# Substitutions in a minibinder against a STAS/SEC14 domain-containing protein

The target was a STAS/SEC14 domain-containing protein from Hymenobacter sp. CRA2.

Target sequence: MVNLRATFEQVLRMLVRQGTGKVLIDRRLLHAMSEEEQQWITTQWLPRAMAEGGYRYAAWLPSRNVMTRLAAQQVVARVASRGPVYRLCETEAEAIAWLSSQP

Starting binder: DDDDDGPYYPPDFILIINIISASEFTIILRRRNGGDDLLIPFSDSSVLLDNFDSQLDVFLRDVPDDVAAELREIFRDEFRRFIRLFRRLRQ

Structure prediction before any mutation:
Amino acid sequence: MVNLRATFEQVLRMLVRQGTGKVLIDRRLLHAMSEEEQQWITTQWLPRAMAEGGYRYAAWLPSRNVMTRLAAQQVVARVASRGPVYRLCETEAEAIAWLSSQP
Amino acid sequence: DDDDDGPYYPPDFILIINIISASEFTIILRRRNGGDDLLIPFSDSSVLLDNFDSQLDVFLRDVPDDVAAELREIFRDEFRRFIRLFRRLRQ
């Protein structure tokens, strides 16, 4: 939990300084993330990222772990109306191309 | 005299977060036109501070000198602040 919060606070600072609102989220090596961790990201970090960091576009490379992927998809669906525009991509090149095509 | 609240990264960088586990992350800045990445790992063995300046030198070598100097200070300040926070939270 500590590394998660510290990392995401740093991502927020970089979002603010970059100003593009675009993040590539690479979860391909992720095996599991707890419900508590997912709740913190969606309820505590995400509103700040949007309001303070201008977070608008998330290209997502999904986990190769089926259960982790399904859990994340349910979280994304739950916050879709209040979150960034999400795009599921199969490759890093596809994700970069999609982010580059956004405003 | 500049009206921004601080330095900001040029829009030609791509911000990537690589999530490996609940305790292991990497933030990557990647240039669109090719070149080296800047890697900022966040794990139990984060000892990159000793190598951070040389990673910055490589990352910034194709950037105009005045922009590179400003970016270097931004990244160094952000990295030091994060390292202090990370150390306090792990105690």

All structures and outcomes were computational predictions, and none was measured.

## Trial 1: I27V and I40M

Ile27, in the binder's second strand, lay against target Thr7, Gln10, Val11 and Met14, while loop residue Ile40 grazed Met14. Predicted affinity increased, and the variant became the current lead. Val27 retained Val11 and Met14, and Met40 reached Gln10 and Met14. The flexible methionine may have covered surface vacated by the smaller valine.

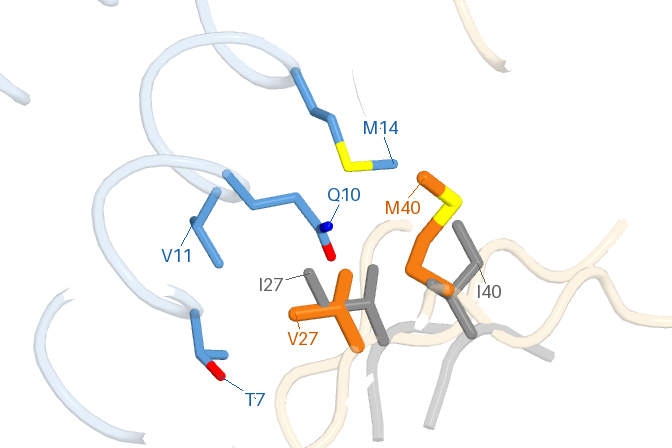
I27V and I40M beside target Thr7, Gln10, Val11 and Met14, with old side chains gray, new ones orange and target residues blue. Each close-up shows one of several predicted models, with close polar atoms joined by dashes; a bond that most other predictions lack is treated as absent in the text.

## Trial 2: P7A, F42W, F75E and E78R

Binder loop residues Pro7 and Phe42 skimmed target Arg17 and Asn3, respectively. In the second helix, Phe75 had no stable partner and Glu78 formed a salt bridge with target Arg13. The variant underperformed severely in silico. No reliable pose emerged, possibly because Arg78 faced target arginines or Glu75 disturbed the binder's fold.

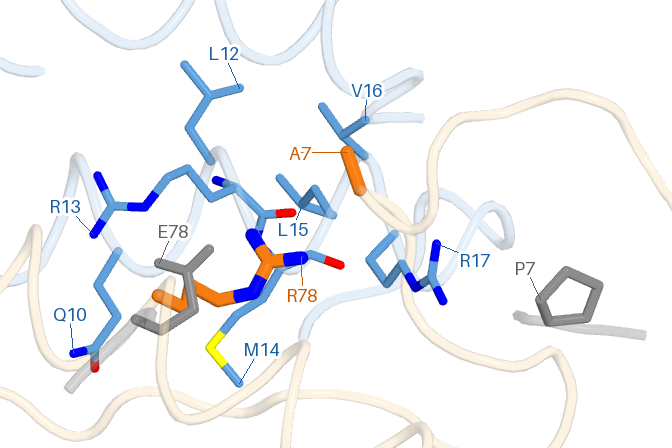
E78R and P7A, superposed on the earlier pose, near target Arg13, Met14 and Arg17.

## Trial 3: F82Y and F86H

These second-helix phenylalanines touched target Ala6 and Val2, respectively. The pair was predicted to impair binding. Tyr82 added target Gln10, and His86 added Ala6 and a hydrogen bond to Asn3, but binder Met40 lost target Met14. Partly burying more polar groups may have cost more than the new contacts returned.

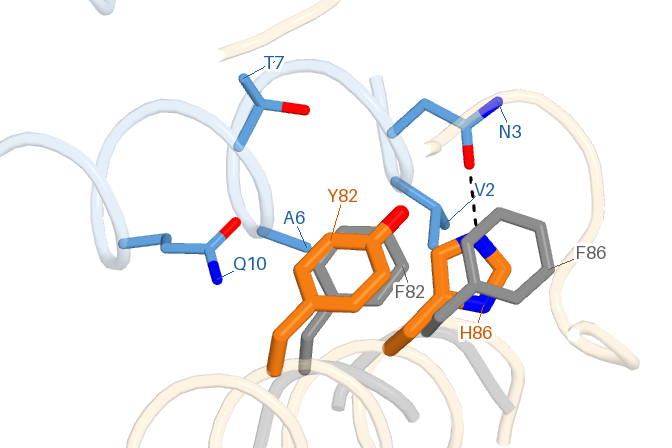
F82Y and F86H near target Val2, Asn3, Ala6 and Gln10.

## Trial 4: P7N and L85I

Binder Pro7 brushed target Arg17, and Leu85, in the second helix, rested on target Ala6 and Glu9. Predicted affinity was essentially unchanged, so the current lead stood. Asn7 had no lasting contact and Ile85 kept only Ala6, suggesting that a similar aliphatic side chain sufficed at 85.

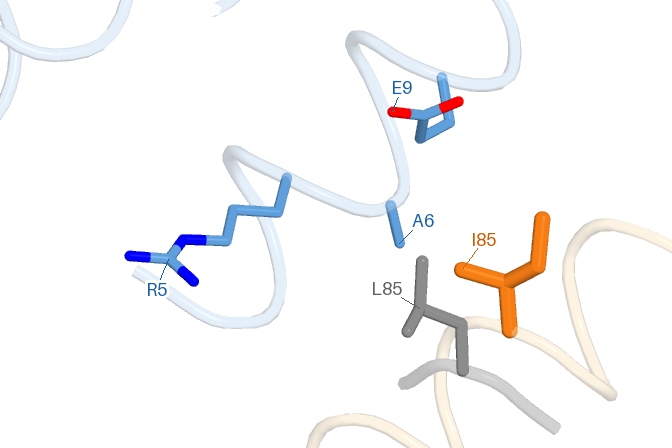
L85I beside target Arg5, Ala6 and Glu9.

## Trial 5: P11Y, M40D, E70P and L89H

In the binder's loops, Pro11 grazed target Thr20 and Met40 covered Gln10 and Met14. In its second helix, Glu70 had no steady partner and Leu89 touched target Val2. Predicted affinity decreased sharply. The complex could not be modelled confidently; a charge beside target Met14 and a proline within a helix were both plausible causes.

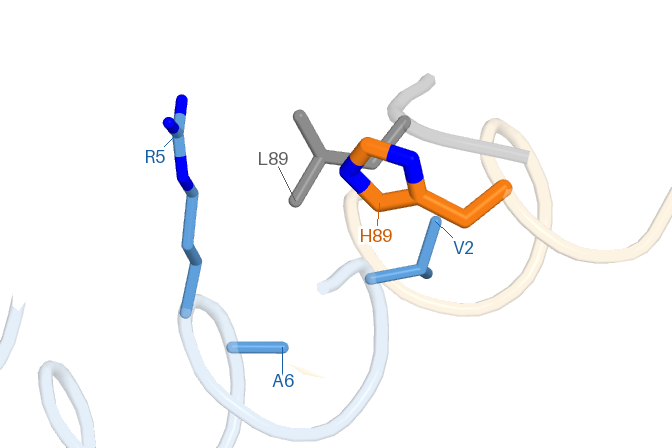
L89H, superposed on the earlier pose, near target Val2, Arg5 and Ala6.

## Trial 6: L29I, R32Y, I74E and L89F

Binder Leu29 (second strand), Arg32 (loop), Ile74 and Leu89 (second helix) contacted target Met14, Ser100, Arg17 and Val2, respectively. This combination underperformed in silico. Ile29 kept its partner, Tyr32 added Ile96, Glu74 formed a salt bridge with Arg17, and Phe89 added Arg5 and Ala6. Binder Val27 and Met40 both lost target Met14, which may have outweighed those gains.

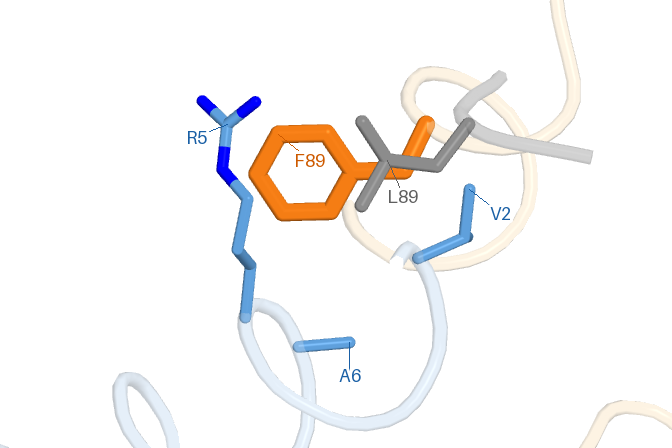
L89F beside target Val2, Arg5 and Ala6.

## Trial 7: V27T and L85A

Binder Val27 sat against target Val11 and Met14, and Leu85 against Ala6 and Glu9. Together the substitutions were predicted to impair binding. Thr27 traded its packing for a hydrogen bond to target Gln10, and Ala85 fell out of contact. Either a hydroxyl in a nonpolar patch or the shortened side chain could have been responsible.

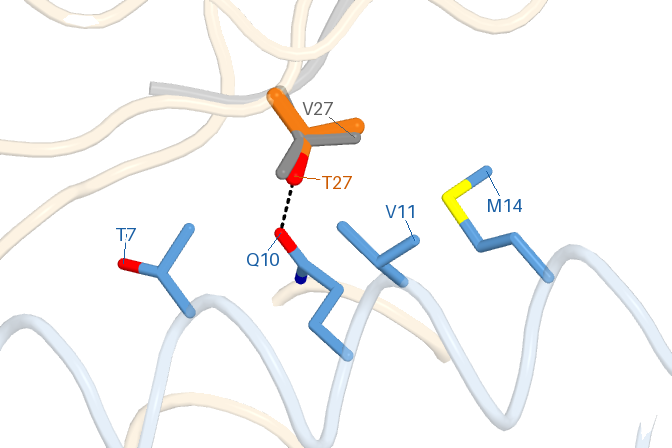
V27T near target Thr7, Gln10, Val11 and Met14.

## Trial 8: Y9L and I74V

Tyr9, in the binder's N-terminal loop, contacted target Met14, Arg17 and Gln18, and Ile74 touched Arg17. The variant outperformed the current lead in silico and replaced it. Leu9 kept Arg17 and Gln18, and Val74 kept Arg17. Target Met14 gained binder Glu78 but lost positions 9, 27 and 29, so the contacts did not explain the improvement.

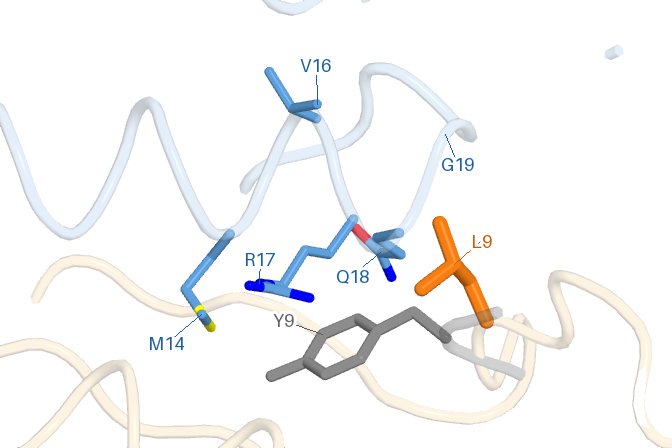
Y9L near target Met14, Arg17 and Gln18.

## Trial 9: S23E and F86W

Binder loop residue Ser23 lay marginally against target Asn3 and Glu37, while Phe86 covered Val2 and Ala6. Predicted affinity held steady, and neither substitution was retained. Trp86 preserved that packing, and both new residues hydrogen-bonded to target Asn3, Glu23 through its backbone. Binder Phe42 lost its own bond to Asn3, perhaps offsetting them.

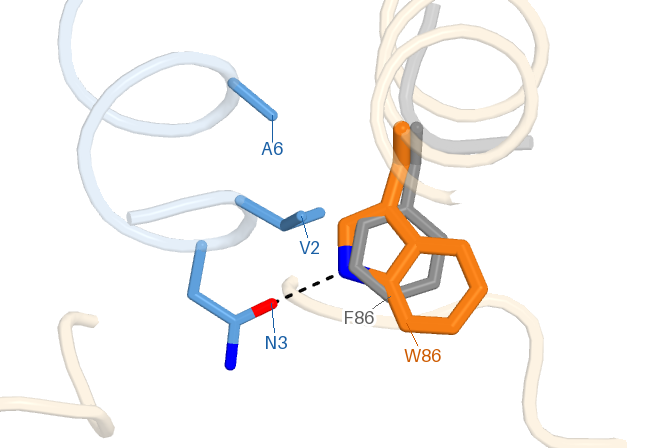
F86W beside target Val2, Asn3 and Ala6.

## Trial 10: E78I and L85F

Binder Glu78 lay against target Met14 and formed salt bridges with Arg13 and Arg17; Leu85 touched Ala6 and Glu9. A large decrease in predicted affinity followed. The pose shifted, leaving Ile78 with only Met14 and Phe85 with only Ala6. Losing the salt bridges was a likely cause, although the bulkier ring could have contributed.

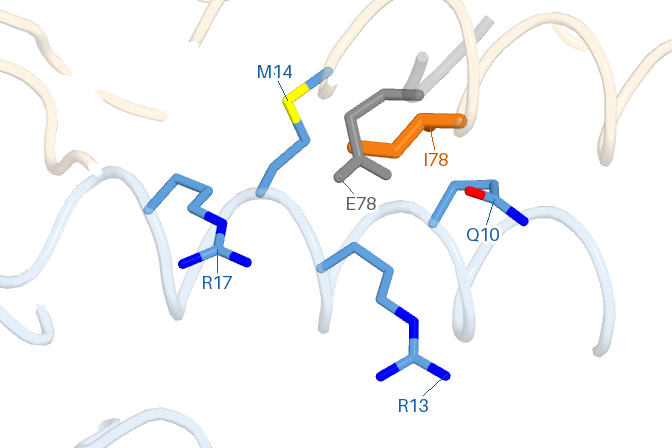
E78I near target Arg13, Met14 and Arg17.

## Trial 11: F13I, A22Q, S23E and L85Q

Phe13, in the binder's first strand, hydrogen-bonded through its backbone to target Gln18. Binder Ala22 and Ser23 skirted target Glu37 and nearby residues, and Leu85 met Ala6 and Glu9. Predicted affinity decreased. Ile13 kept the bond, Gln22 and Glu23 made only glancing contacts, and Gln85 exchanged Ala6 for a hydrogen bond to Arg13. As with L85A, leaving target Ala6 may have been costly.

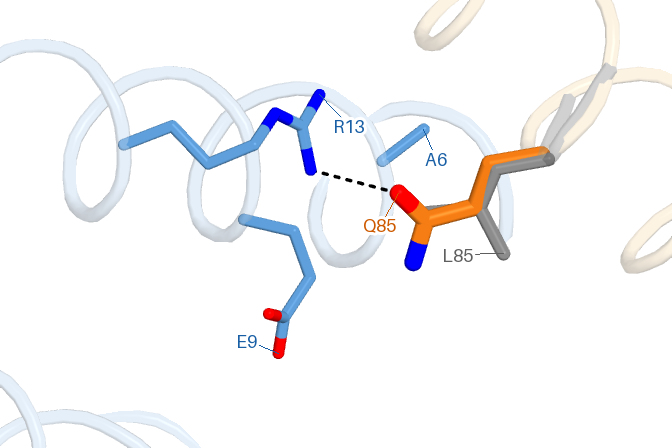
L85Q near target Ala6, Glu9 and Arg13.

## Trial 12: I16F and N18Y

In the binder's first strand, Ile16 rested on target Leu24 and Asn18 just reached Asp26. The substitutions were predicted to impair binding severely. No dependable pose was found, suggesting that one or both rings crowded the pairing between binder and target strands.

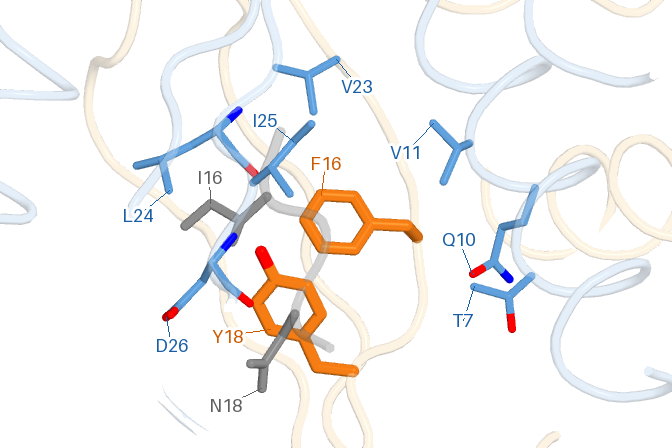
I16F and N18Y, superposed on the earlier pose, near target Val23, Leu24, Ile25 and Asp26.

## Trial 13: D5A, Y8K, I17L and R90N

Binder Asp5 and Tyr8 had no stable contacts, and Arg90 grazed target Val2. First-strand Ile17 packed against target Phe8, Val11 and Val23, pairing its backbone with Leu24 and Asp26. Predicted affinity increased, and all four were carried forward. Leu17 kept every partner except Val23, Ala5 remained free, and Lys8 and Asn90 made only slight contact. A new backbone hydrogen bond from binder Pro10 to target Gln18 may have helped, but no substitution could be credited individually.

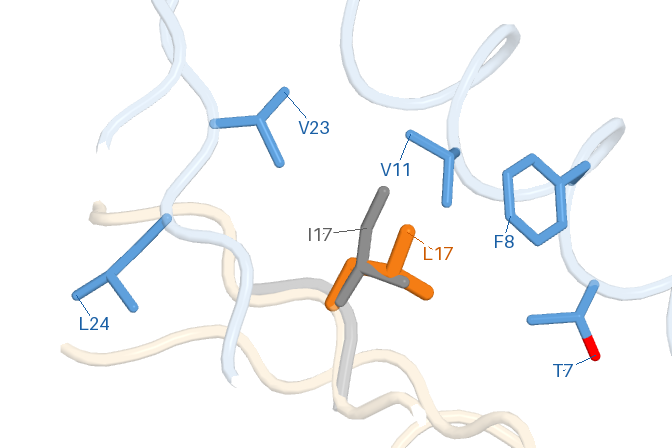
I17L near target Phe8, Val11, Val23 and Leu24.

## Trial 14: L17Q and R32Y

Binder Leu17 lay on target Phe8 and Val11, and Arg32 hydrogen-bonded to target Ser100. The variant fell far below the current lead in silico. Gln17 kept the same neighbours and backbone bonds, while Tyr32 moved to target Ile96. Burying an amide among hydrophobic residues was probably costly, though R32Y had also appeared in an earlier underperforming variant.

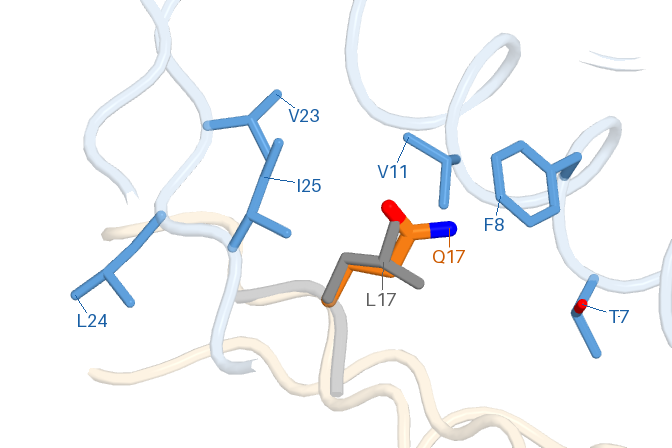
L17Q near target Phe8, Val11, Val23 and Leu24.

## Trial 15: A22S and S23E

Binder Ala22 skimmed target Ala32 and Glu37, and the Ser23 backbone hydrogen-bonded to target Asn3. The pair was predicted to improve binding and entered the current lead. Ser22 hydrogen-bonded to target Glu37 and the Ser34 backbone. Glu23, despite nearby Glu37, bonded to the target backbone from Met1 to Leu4, as a carboxylate capping a helix's N-terminus would. Neither earlier S23E variant had formed this cap, so Ser22 may have helped position it.

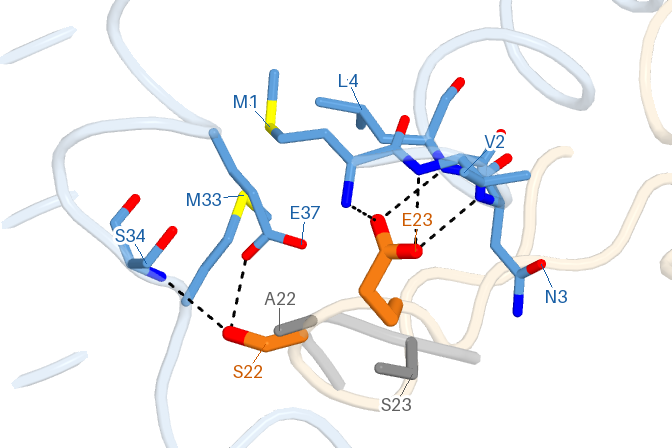
S23E and A22S near target Met1, Val2, Asn3, Leu4, Ser34 and Glu37.

## Trial 16: L9S and R32T

Binder Leu9 contacted target Arg17 and Gln18, with a backbone hydrogen bond to Arg17, and Arg32 bonded to target Ser100. Predicted affinity increased, and both substitutions were kept. Neither new residue held a steady contact, but binder Phe13 packed against target Gln18 and Leu29 regained Met14. The smaller side chains may have let the strands settle, though the contacts offered no firm explanation.

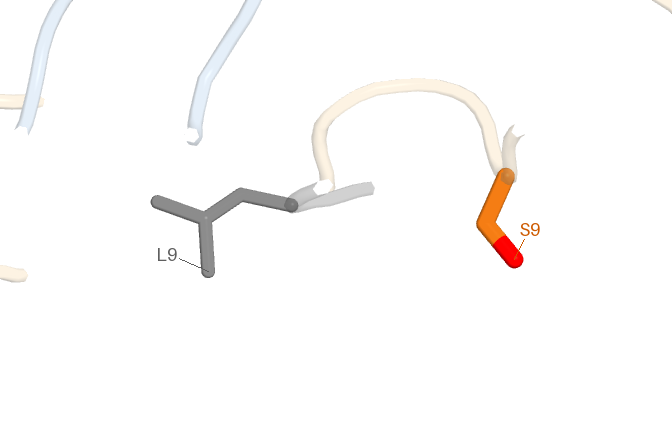
L9S, with the previous binder superposed on the new pose and no target residue near enough to draw.

## The resulting design

The trial 16 variant was the best overall, with a confidently modelled interface and far higher predicted affinity than the starting binder. It carried D5A, Y8K, Y9S, I17L, A22S, S23E, I27V, R32T, I40M, I74V and R90N.

Final binder: DDDDAGPKSPPDFILILNIISSEEFTVILRRTNGGDDLLMPFSDSSVLLDNFDSQLDVFLRDVPDDVAAELREVFRDEFRRFIRLFRRLNQ

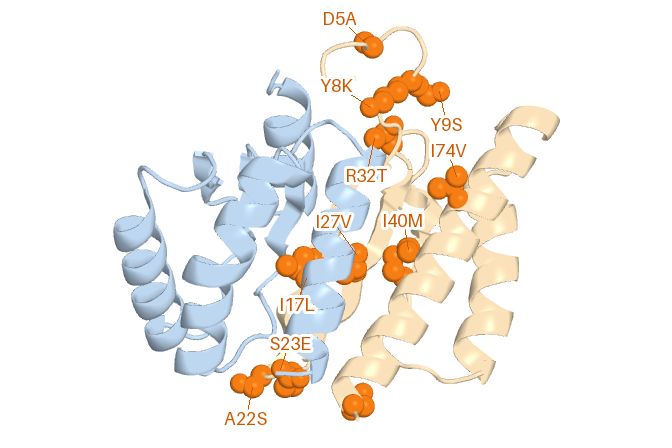
The final complex, with the target pale blue, the binder pale orange and side chains differing from the start as orange spheres.

## What the predictions favored

The predictions favored a binder strand whose positions 15, 17 and 19 paired with the backbone of target Leu24 and Asp26. Hydrophobic side chains carried the adjoining surface: binder Leu17 and Phe25 around target Phe8, and Leu15, Leu29 and Met40 around Met14. The second helix offered nonpolar residues at 82, 85 and 89 to target Ala6 and its neighbours, and an acid at 78 to Arg13 and Arg17. Binder Ser22 with Glu23 suited the target's N-terminus and the region around Glu37, while positions 9 and 32 needed no large side chain.

Since substitutions were always combined, the cautions remained inferences. The predictions disfavored variants with aromatic rings at binder positions 16 and 18, polar residues at 17, 27, 40 or 85, or no acid at 78. Extra hydrogen bonds and salt bridges did not reliably raise predicted affinity when nonpolar packing was lost.